Substitutions at the interface of a nanobody and an EthD family reductase

The target is an EthD family reductase from Pseudonocardia.

Target sequence: MYLLTATYAHPDDPERFLAHFRDVHSPIVRRFPGLRHLSWSRCETADGTPPPDHLIARVGFADRESALAALASPAGKEAVDDLALFAGAGVRIDLGEEVVEL

Starting nanobody, numbered sequentially along the chain: QVQLQESGGGLVQAGGSLRLSCAASGRTFLIAVMGWFRQAPGKEREFVAAVDLRGPSTYYADSVKGRFTISRDNAKNTVFLQMNSLKPEDTAVYYCAGGVLVVAVDSEELYNYWGKGTQVTVSS

Modelled complex:
């Protein structure tokens, strides 16, 4: 798979962040053309101290061309516009081929 | 929202220089790449240059390599296009664009924010 990975910094209001991410942002991403995978995890540390990042999302496609087409689509544009409403602490987006070892 | 405002356009003689500026305001934390596109009358808009705001990388169209330099001032959320050795074929409206991903930087459809453009006219 070809992955778009979004890493979100710690928001001022984690509960509001998560509600918006689940109820608004994730549904927009689910409308991406060619979407094969959508998952996310809340970040933790082994000792329970605050992690450096808050949440990591993974959005999967068949290949690079499919990922780029989704980003250029109306749903992709909506998702970018939506980031301004909840990701104010920061977000880093990375692209790459997933190498599956198991 | 994100707003982009170009400045520095004008009339210049062939062989001359101009410096364009693009100031970003609003929710600028979203912008990972800023670029310049241009559109001459009757032609499609074309890629000129881009800079990765989160790393050192710069990108240029072949037609401007060695003549144009893109740079940034991170403290002011401003990107510059230094245009040297200008030619009549550089005459166009120049648009600043911003995107949230550093990917396919020459593909205008992957940029999310656009300025209104600034006219550059190069006389022979």
């Amino acid at each position: 798979m070809y992955l778009l990975t979004a890493t979100y910094a710690h928001p001022d209001d984690p509960e509001r962040f998560l509600a918006h991410f689940r109820d608004v942002h994730s549904p927009i991403v689910r409308r991406f053309p060619g979407l094969r995978h959508l998952s996310w995890s809340r970040c933790e540390t082994a000792d329970g101290t605050p992690p450096p990042d808050h949440l990591i999302a993974r959005v999967g496609f068949a290949d690079r061309e499919s990922a780029l087409a989704a980003l250029a689509s109306p749903a992709g544009k909506e998702a970018v516009d939506d980031l301004a409403l909840f990701a104010g602490a920061g977000v880093r987006i990375d692209l790459g081929e997933e190498v599956v070892e198991l | 929202q994100v707003q982009l405002q170009e400045s520095g356009g004008g009339l210049v003689q062939a062989g001359g220089s101009l410096r364009l500026s693009c100031a970003a305001s609003g929710r600028t934390f979203l912008i990972a790449v800023m670029g310049w596109f241009r559109q001459a009358p009757g032609k499609e808009r074309e890629f000129v240059a881009a800079v990765d705001l989160r790393g050192p990388s710069t990108y240029y169209a072949d037609s401007v390599k060695g003549r144009f330099t893109i740079s940034r001032d991170n403290a002011k959320n401003t990107v510059f296009l230094q245009m040297n050795s200008l030619k009549p074929e550089d005459t166009a409206v120049y648009y600043c664009a911003g995107g949230v991903l550093v990917v396919a930087v020459d593909s205008e459809e992957l940029y999310n924010y656009w300025g209104k453009g600034t006219q550059v006219t190069v006389s022979s």

All the structures and binding effects described here were computed; none was measured in an experiment.

The first candidate carried R27H in CDR1 and E109S in CDR3. Predicted binding was stronger than that of the starting design, and both substitutions were carried forward. The side chain of R27 had hydrogen-bonded to the backbone of the target's A84 and packed against that residue; H27 kept only the packing. At 109 the binder's backbone bonded to the target's K77 before and after, so the side chain changed while the contact did not. V100 also gained contact with I93. These changes do not clearly explain the gain, and the two substitutions were not separated.

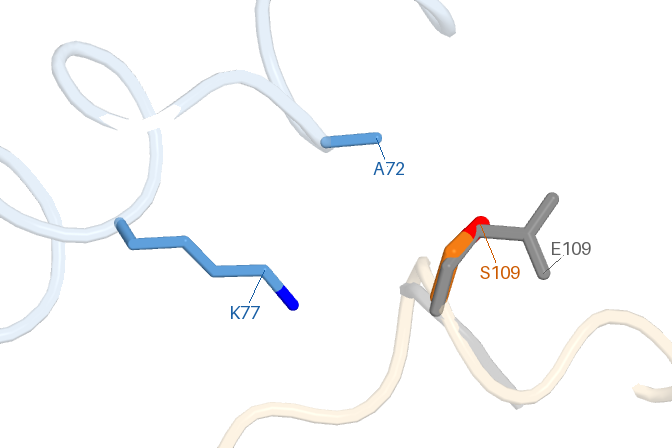
E109S, with the old side chain in gray, the new one in orange and the target's A72 and K77 in blue. Dashes in these pictures mark polar contacts in a single prediction; the text goes by what most predictions agree on, which may be fewer bonds.

The next candidate combined R54V in CDR2 with N112G in CDR3. By the score it was far inferior to the current lead, which stayed as it was. R54 had formed a salt bridge with the target's D94, and N112 had packed against V80. With both replaced, the model no longer placed the binder reliably. Valine has no charge to offer D94, which may be part of the reason, but N112G could also have contributed.

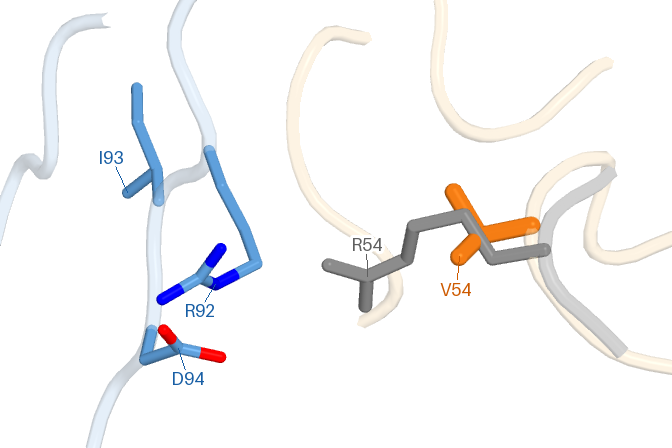
R54V beside the target's R92, I93 and D94.

S109G was then tested alone. It was predicted to be neutral, and the lead was kept. The backbone at 109 bonded to K77 with either residue. Since glycine has no side chain, the serine side chain probably adds little here.

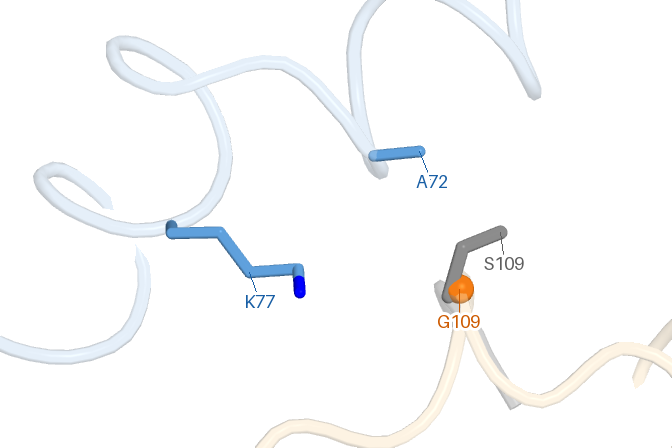
S109G beside the target's A72 and K77.

L101F changed one CDR3 residue. Predicted binding was far stronger, and F101 became part of the lead. L101 had packed against the target's L71, I93 and L95. F101 kept all three and added L4 and V80, although V100 lost its contact with I93. The larger, aromatic side chain probably fills this greasy patch, formed by helix and strand residues, more completely than leucine did.

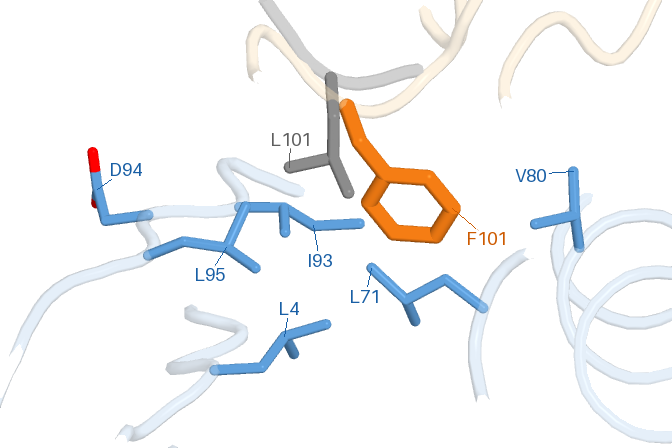
L101F among the target's L4, L71, V80, I93, D94 and L95.

Another candidate paired R54D with V100W. The pair was predicted to be strongly deleterious, so neither substitution was kept. In the lead, R54 now made only slight contact with the target's R92 and I93, while V100 packed against V80. The new model gave no dependable arrangement of the two proteins. R54D reverses a charge close to the target's D94, and tryptophan is much bulkier than valine; either could be at fault, and the pair cannot say which.

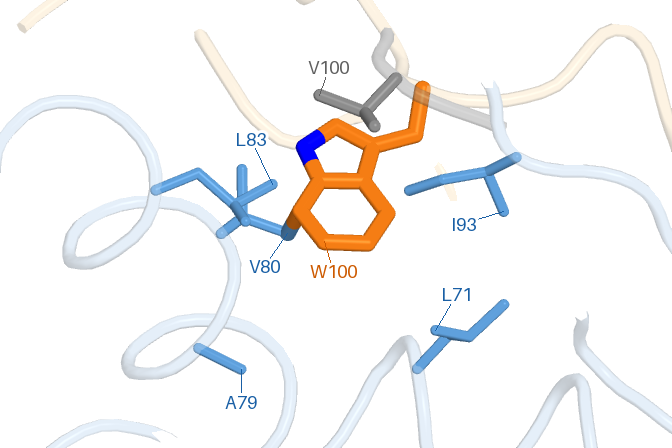
V100W beside the target's L71, A79, V80, L83 and I93.

F101S and L110Y came together in CDR3. The result was far inferior by the score, and the lead was unchanged. F101 had covered L4, L71, V80, I93 and L95, while L110 had packed against L68, L71 and A72. No trustworthy pose remained after the double change. Serine is small and polar, a poor match for so greasy a surface, but the share owed to L110Y is unknown.

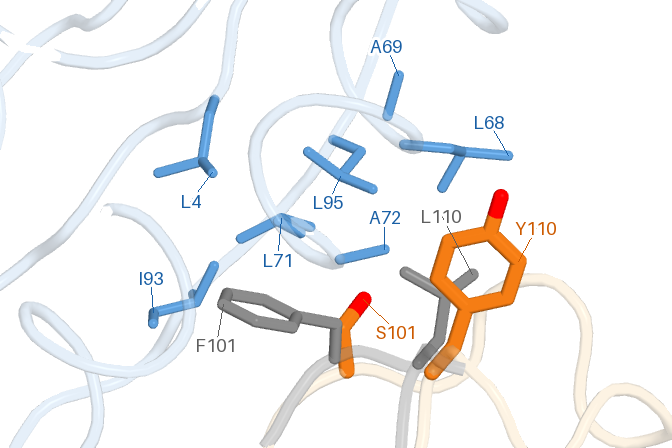
F101S and L110Y near the target's L4, L68, A69, L71, A72, I93 and L95.

The following candidate introduced two prolines, V100P and V102P. It was predicted to be beneficial, and both prolines joined the lead. P100 kept the contact with V80 and added I93; P102 made only light contact with I93 and L95, where V102 had made no lasting contact. Elsewhere, the side chain of Q1 gained a hydrogen bond to the backbone of D81, R54 packed against R92, and A104 reached L68, while V103 lost L68. The wider contact may account for the gain, though the effect of each proline was not isolated.

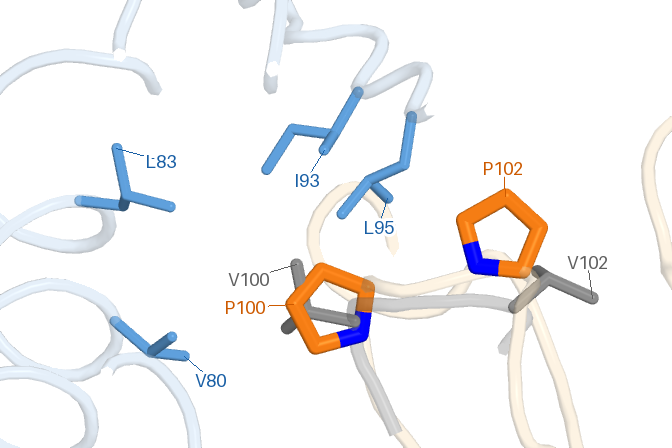
V100P and V102P beside the target's V80, L83, I93 and L95.

S109G returned, this time with Y111F. Predicted binding was about the same, and the lead was retained. The backbones at 109 and 111 both still bonded to K77, and the one loss was L110's contact with A72. Neither the serine side chain nor the tyrosine hydroxyl appears to matter much here.

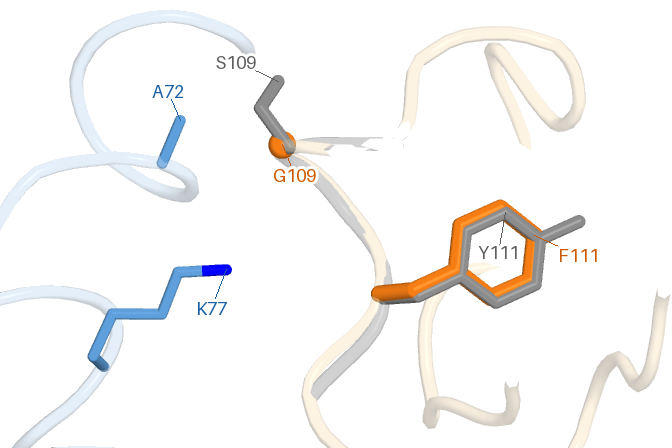
S109G and Y111F beside the target's A72 and K77.

L110G was made on its own. It was predicted to be severely deleterious and was not adopted. L110 had packed against the target's L68, L71 and A72; G110 made no steady contact. Contacts of Q1 and L30 with A84, and of P100 with I93, disappeared as well. Removing the whole greasy side chain probably leaves this helical patch uncovered.

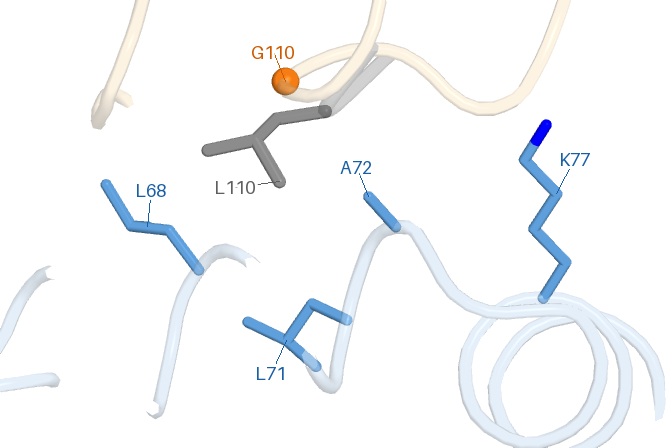
L110G beside the target's L68, L71, A72 and K77.

S109K placed a positive charge in CDR3. Its predicted effect was neutral, and S109 stayed in the lead. The backbone bond to K77 survived, although Q1 lost its hydrogen bond to D81. The lysine side chain made no recorded contact of its own, consistent with a position where the backbone does the work.

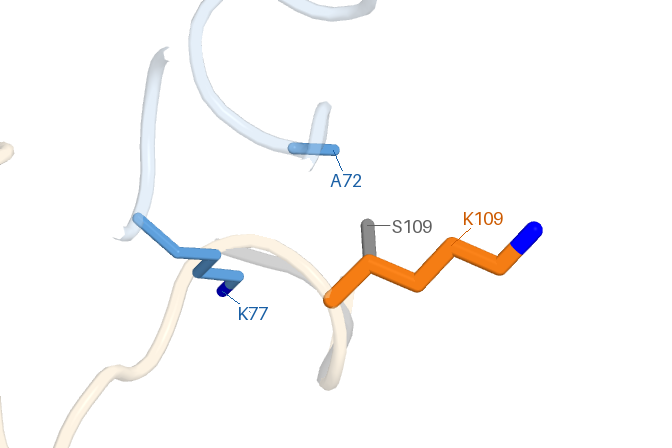
S109K beside the target's A72 and K77.

Y111F was next joined to N112G. This candidate was inferior to the current lead, by a plain margin, and was set aside. Residue 111 lost its backbone bond to K77, and residue 112 lost its packing against V80. P100 also lost I93, and L110 lost L68. Glycine offers no side chain to cover V80, a likely contributor, although the pair alone does not prove it.

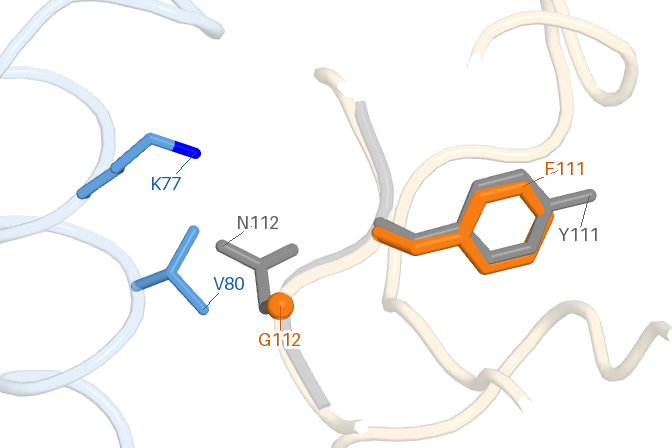
Y111F and N112G beside the target's K77 and V80.

F29R altered CDR1. It was predicted to be neutral, and F29 was kept. The phenylalanine had packed against the target's A87, G88, G90 and V91; the arginine side chain instead hydrogen-bonded to the backbone of A89. Q1 lost its bond to D81, and F101 lost L95. The new polar contact may offset the lost packing.

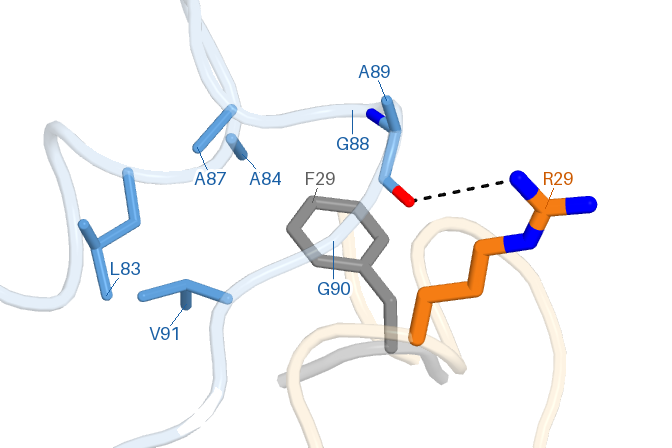
F29R near the target's L83, A84, A87, G88, A89, G90 and V91.

F101N and S109T were tried together. Predicted binding was far weaker, and the lead did not change. N101 kept contact with L95, and its side chain hydrogen-bonded to the backbone of I93, but the packing against L4, L71 and V80 was gone. T109 kept the backbone bond to K77. V103 gained a backbone bond to R64, while L30, P100 and A104 each lost a contact. One polar bond probably does not repay the loss of so much greasy contact, though S109T was never tested alone.

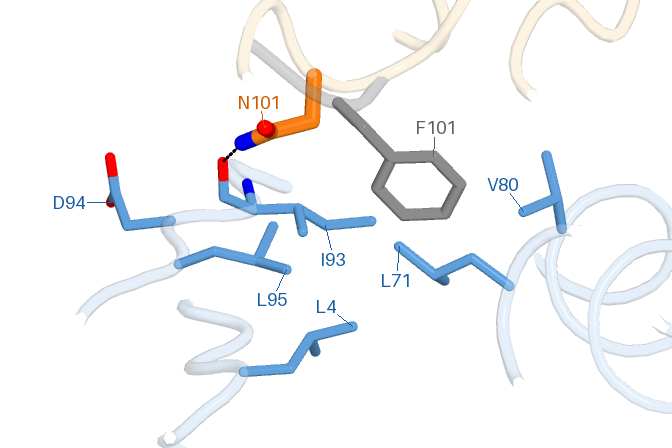
F101N among the target's L4, L71, V80, I93, D94 and L95.

L110I was combined with N112T. The candidate was far inferior by the score and was not carried forward. I110 only grazed L68 and lost L71 and A72, whereas T112 still packed against V80. Y113 gained V80, but Q1 and S109 lost their hydrogen bonds and L30 lost A84. Isoleucine is as greasy as leucine but shaped differently, so shape may matter at 110; the threonine's part remains open.

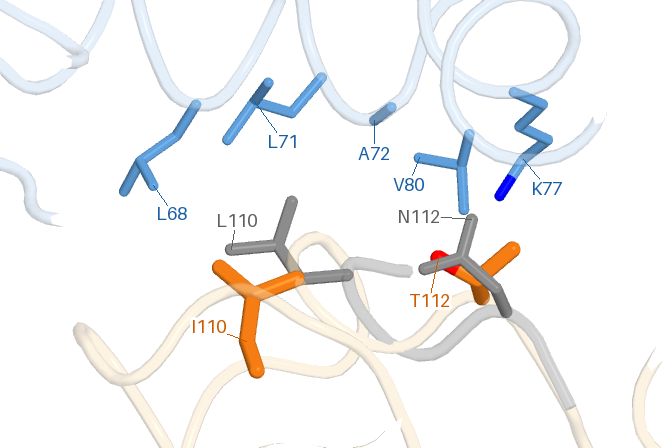
L110I and N112T beside the target's L68, L71, A72, K77 and V80.

L30K, in CDR1, was paired with L110F. The combination was predicted to be strongly deleterious, and both leucines stayed. F110 still packed against L68, L71 and A72. K30 kept L83 but lost A84, and Q1, R54 and P100 each lost a contact. A charged lysine in a greasy spot may be costly, but the surviving contacts do not fully explain so large a drop.

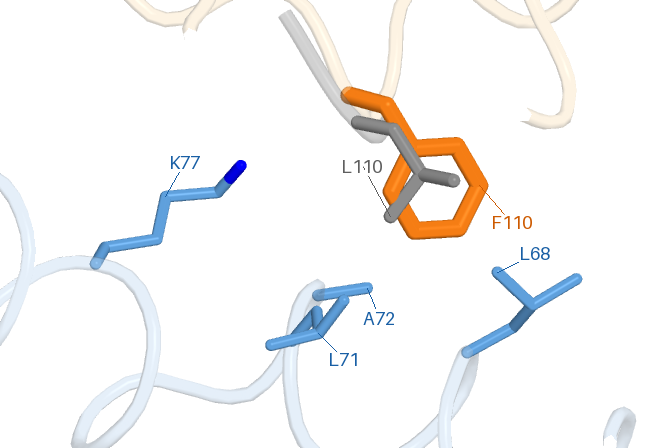
L110F beside the target's L68, L71, A72 and K77.

The next pair was L30R with Y111E. Predicted binding was far weaker, leaving the lead in place. L30 had packed against L83 and A84, and the backbone of Y111 had bonded to K77. The model could not settle on a position for the altered binder. Both substitutions bring in charge, and arginine in place of a greasy leucine is a plausible cause, but the two effects cannot be divided.

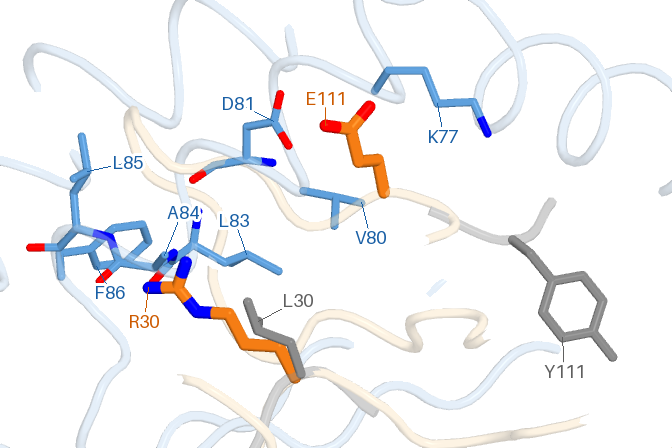
L30R and Y111E laid onto the earlier design's pose, near the target's K77, V80, D81, L83, A84, L85 and F86.

Y111F was then examined alone. It was predicted to be neutral, so the lead kept its tyrosine. The backbone bond to K77 was unchanged, and the hydroxyl again seems dispensable. This shifts suspicion for the weaker Y111F and N112G pair toward N112G, or toward the combination.

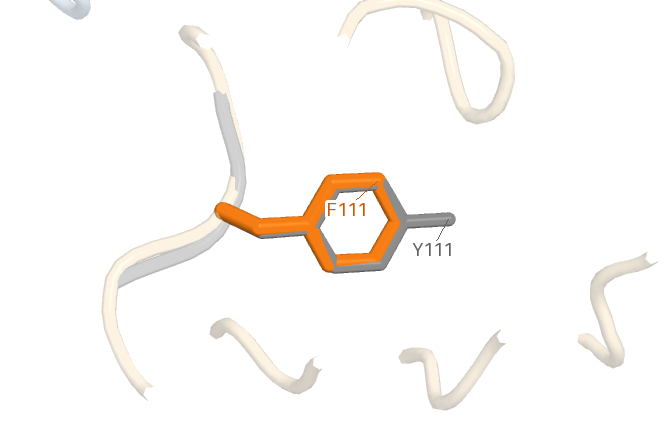
Y111F, with no target residue close enough to be drawn.

L30R appeared again, now with F101M. The result was far inferior by the score, and neither substitution was accepted. L30 had packed against L83 and A84, and F101 against L4, L71, V80, I93 and L95; the new model gave no reliable interface. Methionine is greasy but not aromatic, so it may fill the patch less well, yet L30R could equally be responsible.

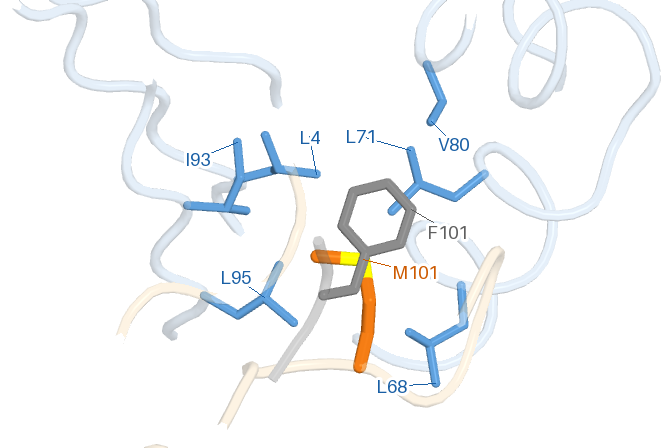
F101M among the target's L4, L68, L71, V80, I93 and L95.

The best design overall was therefore the lead carrying R27H, E109S, L101F, V100P and V102P. Its predicted binding was far stronger than that of the starting nanobody.

Final nanobody: QVQLQESGGGLVQAGGSLRLSCAASGHTFLIAVMGWFRQAPGKEREFVAAVDLRGPSTYYADSVKGRFTISRDNAKNTVFLQMNSLKPEDTAVYYCAGGPFPVAVDSESLYNYWGKGTQVTVSS

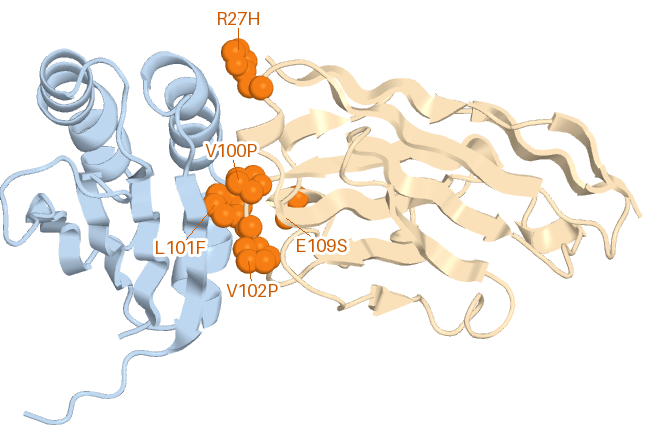
The whole final complex, with the target in pale blue, the binder in pale orange and the side chains that differ from the start as orange spheres.

Taken together, the predictions favor a binder that covers this target's greasy helix and strand surface with well-fitted side chains from CDR3. Position 101 wants a large aromatic residue: phenylalanine was clearly preferred to leucine, while serine, asparagine and methionine appeared only in pairs that fared far worse. Position 110 wants leucine, since glycine alone was very costly; tyrosine, isoleucine and phenylalanine also failed, but always with a partner. Proline at 100 and 102 was favored as a pair.

Around this core, L30 is best left greasy, because every candidate with lysine or arginine there did badly, though never in isolation. R54 suits its place near the target's D94, and both valine and aspartate came in failed pairs. N112 covers V80, and glycine there looks unwise. Positions 109 and 111 mainly offer their backbones to K77: serine, glycine and lysine were interchangeable at 109, as were tyrosine and phenylalanine at 111, while glutamate at 111 remains doubtful. Position 29 tolerated either phenylalanine or arginine. What the predictions most advise against is giving up greasy contact at 101 or 110, or placing charge at 30.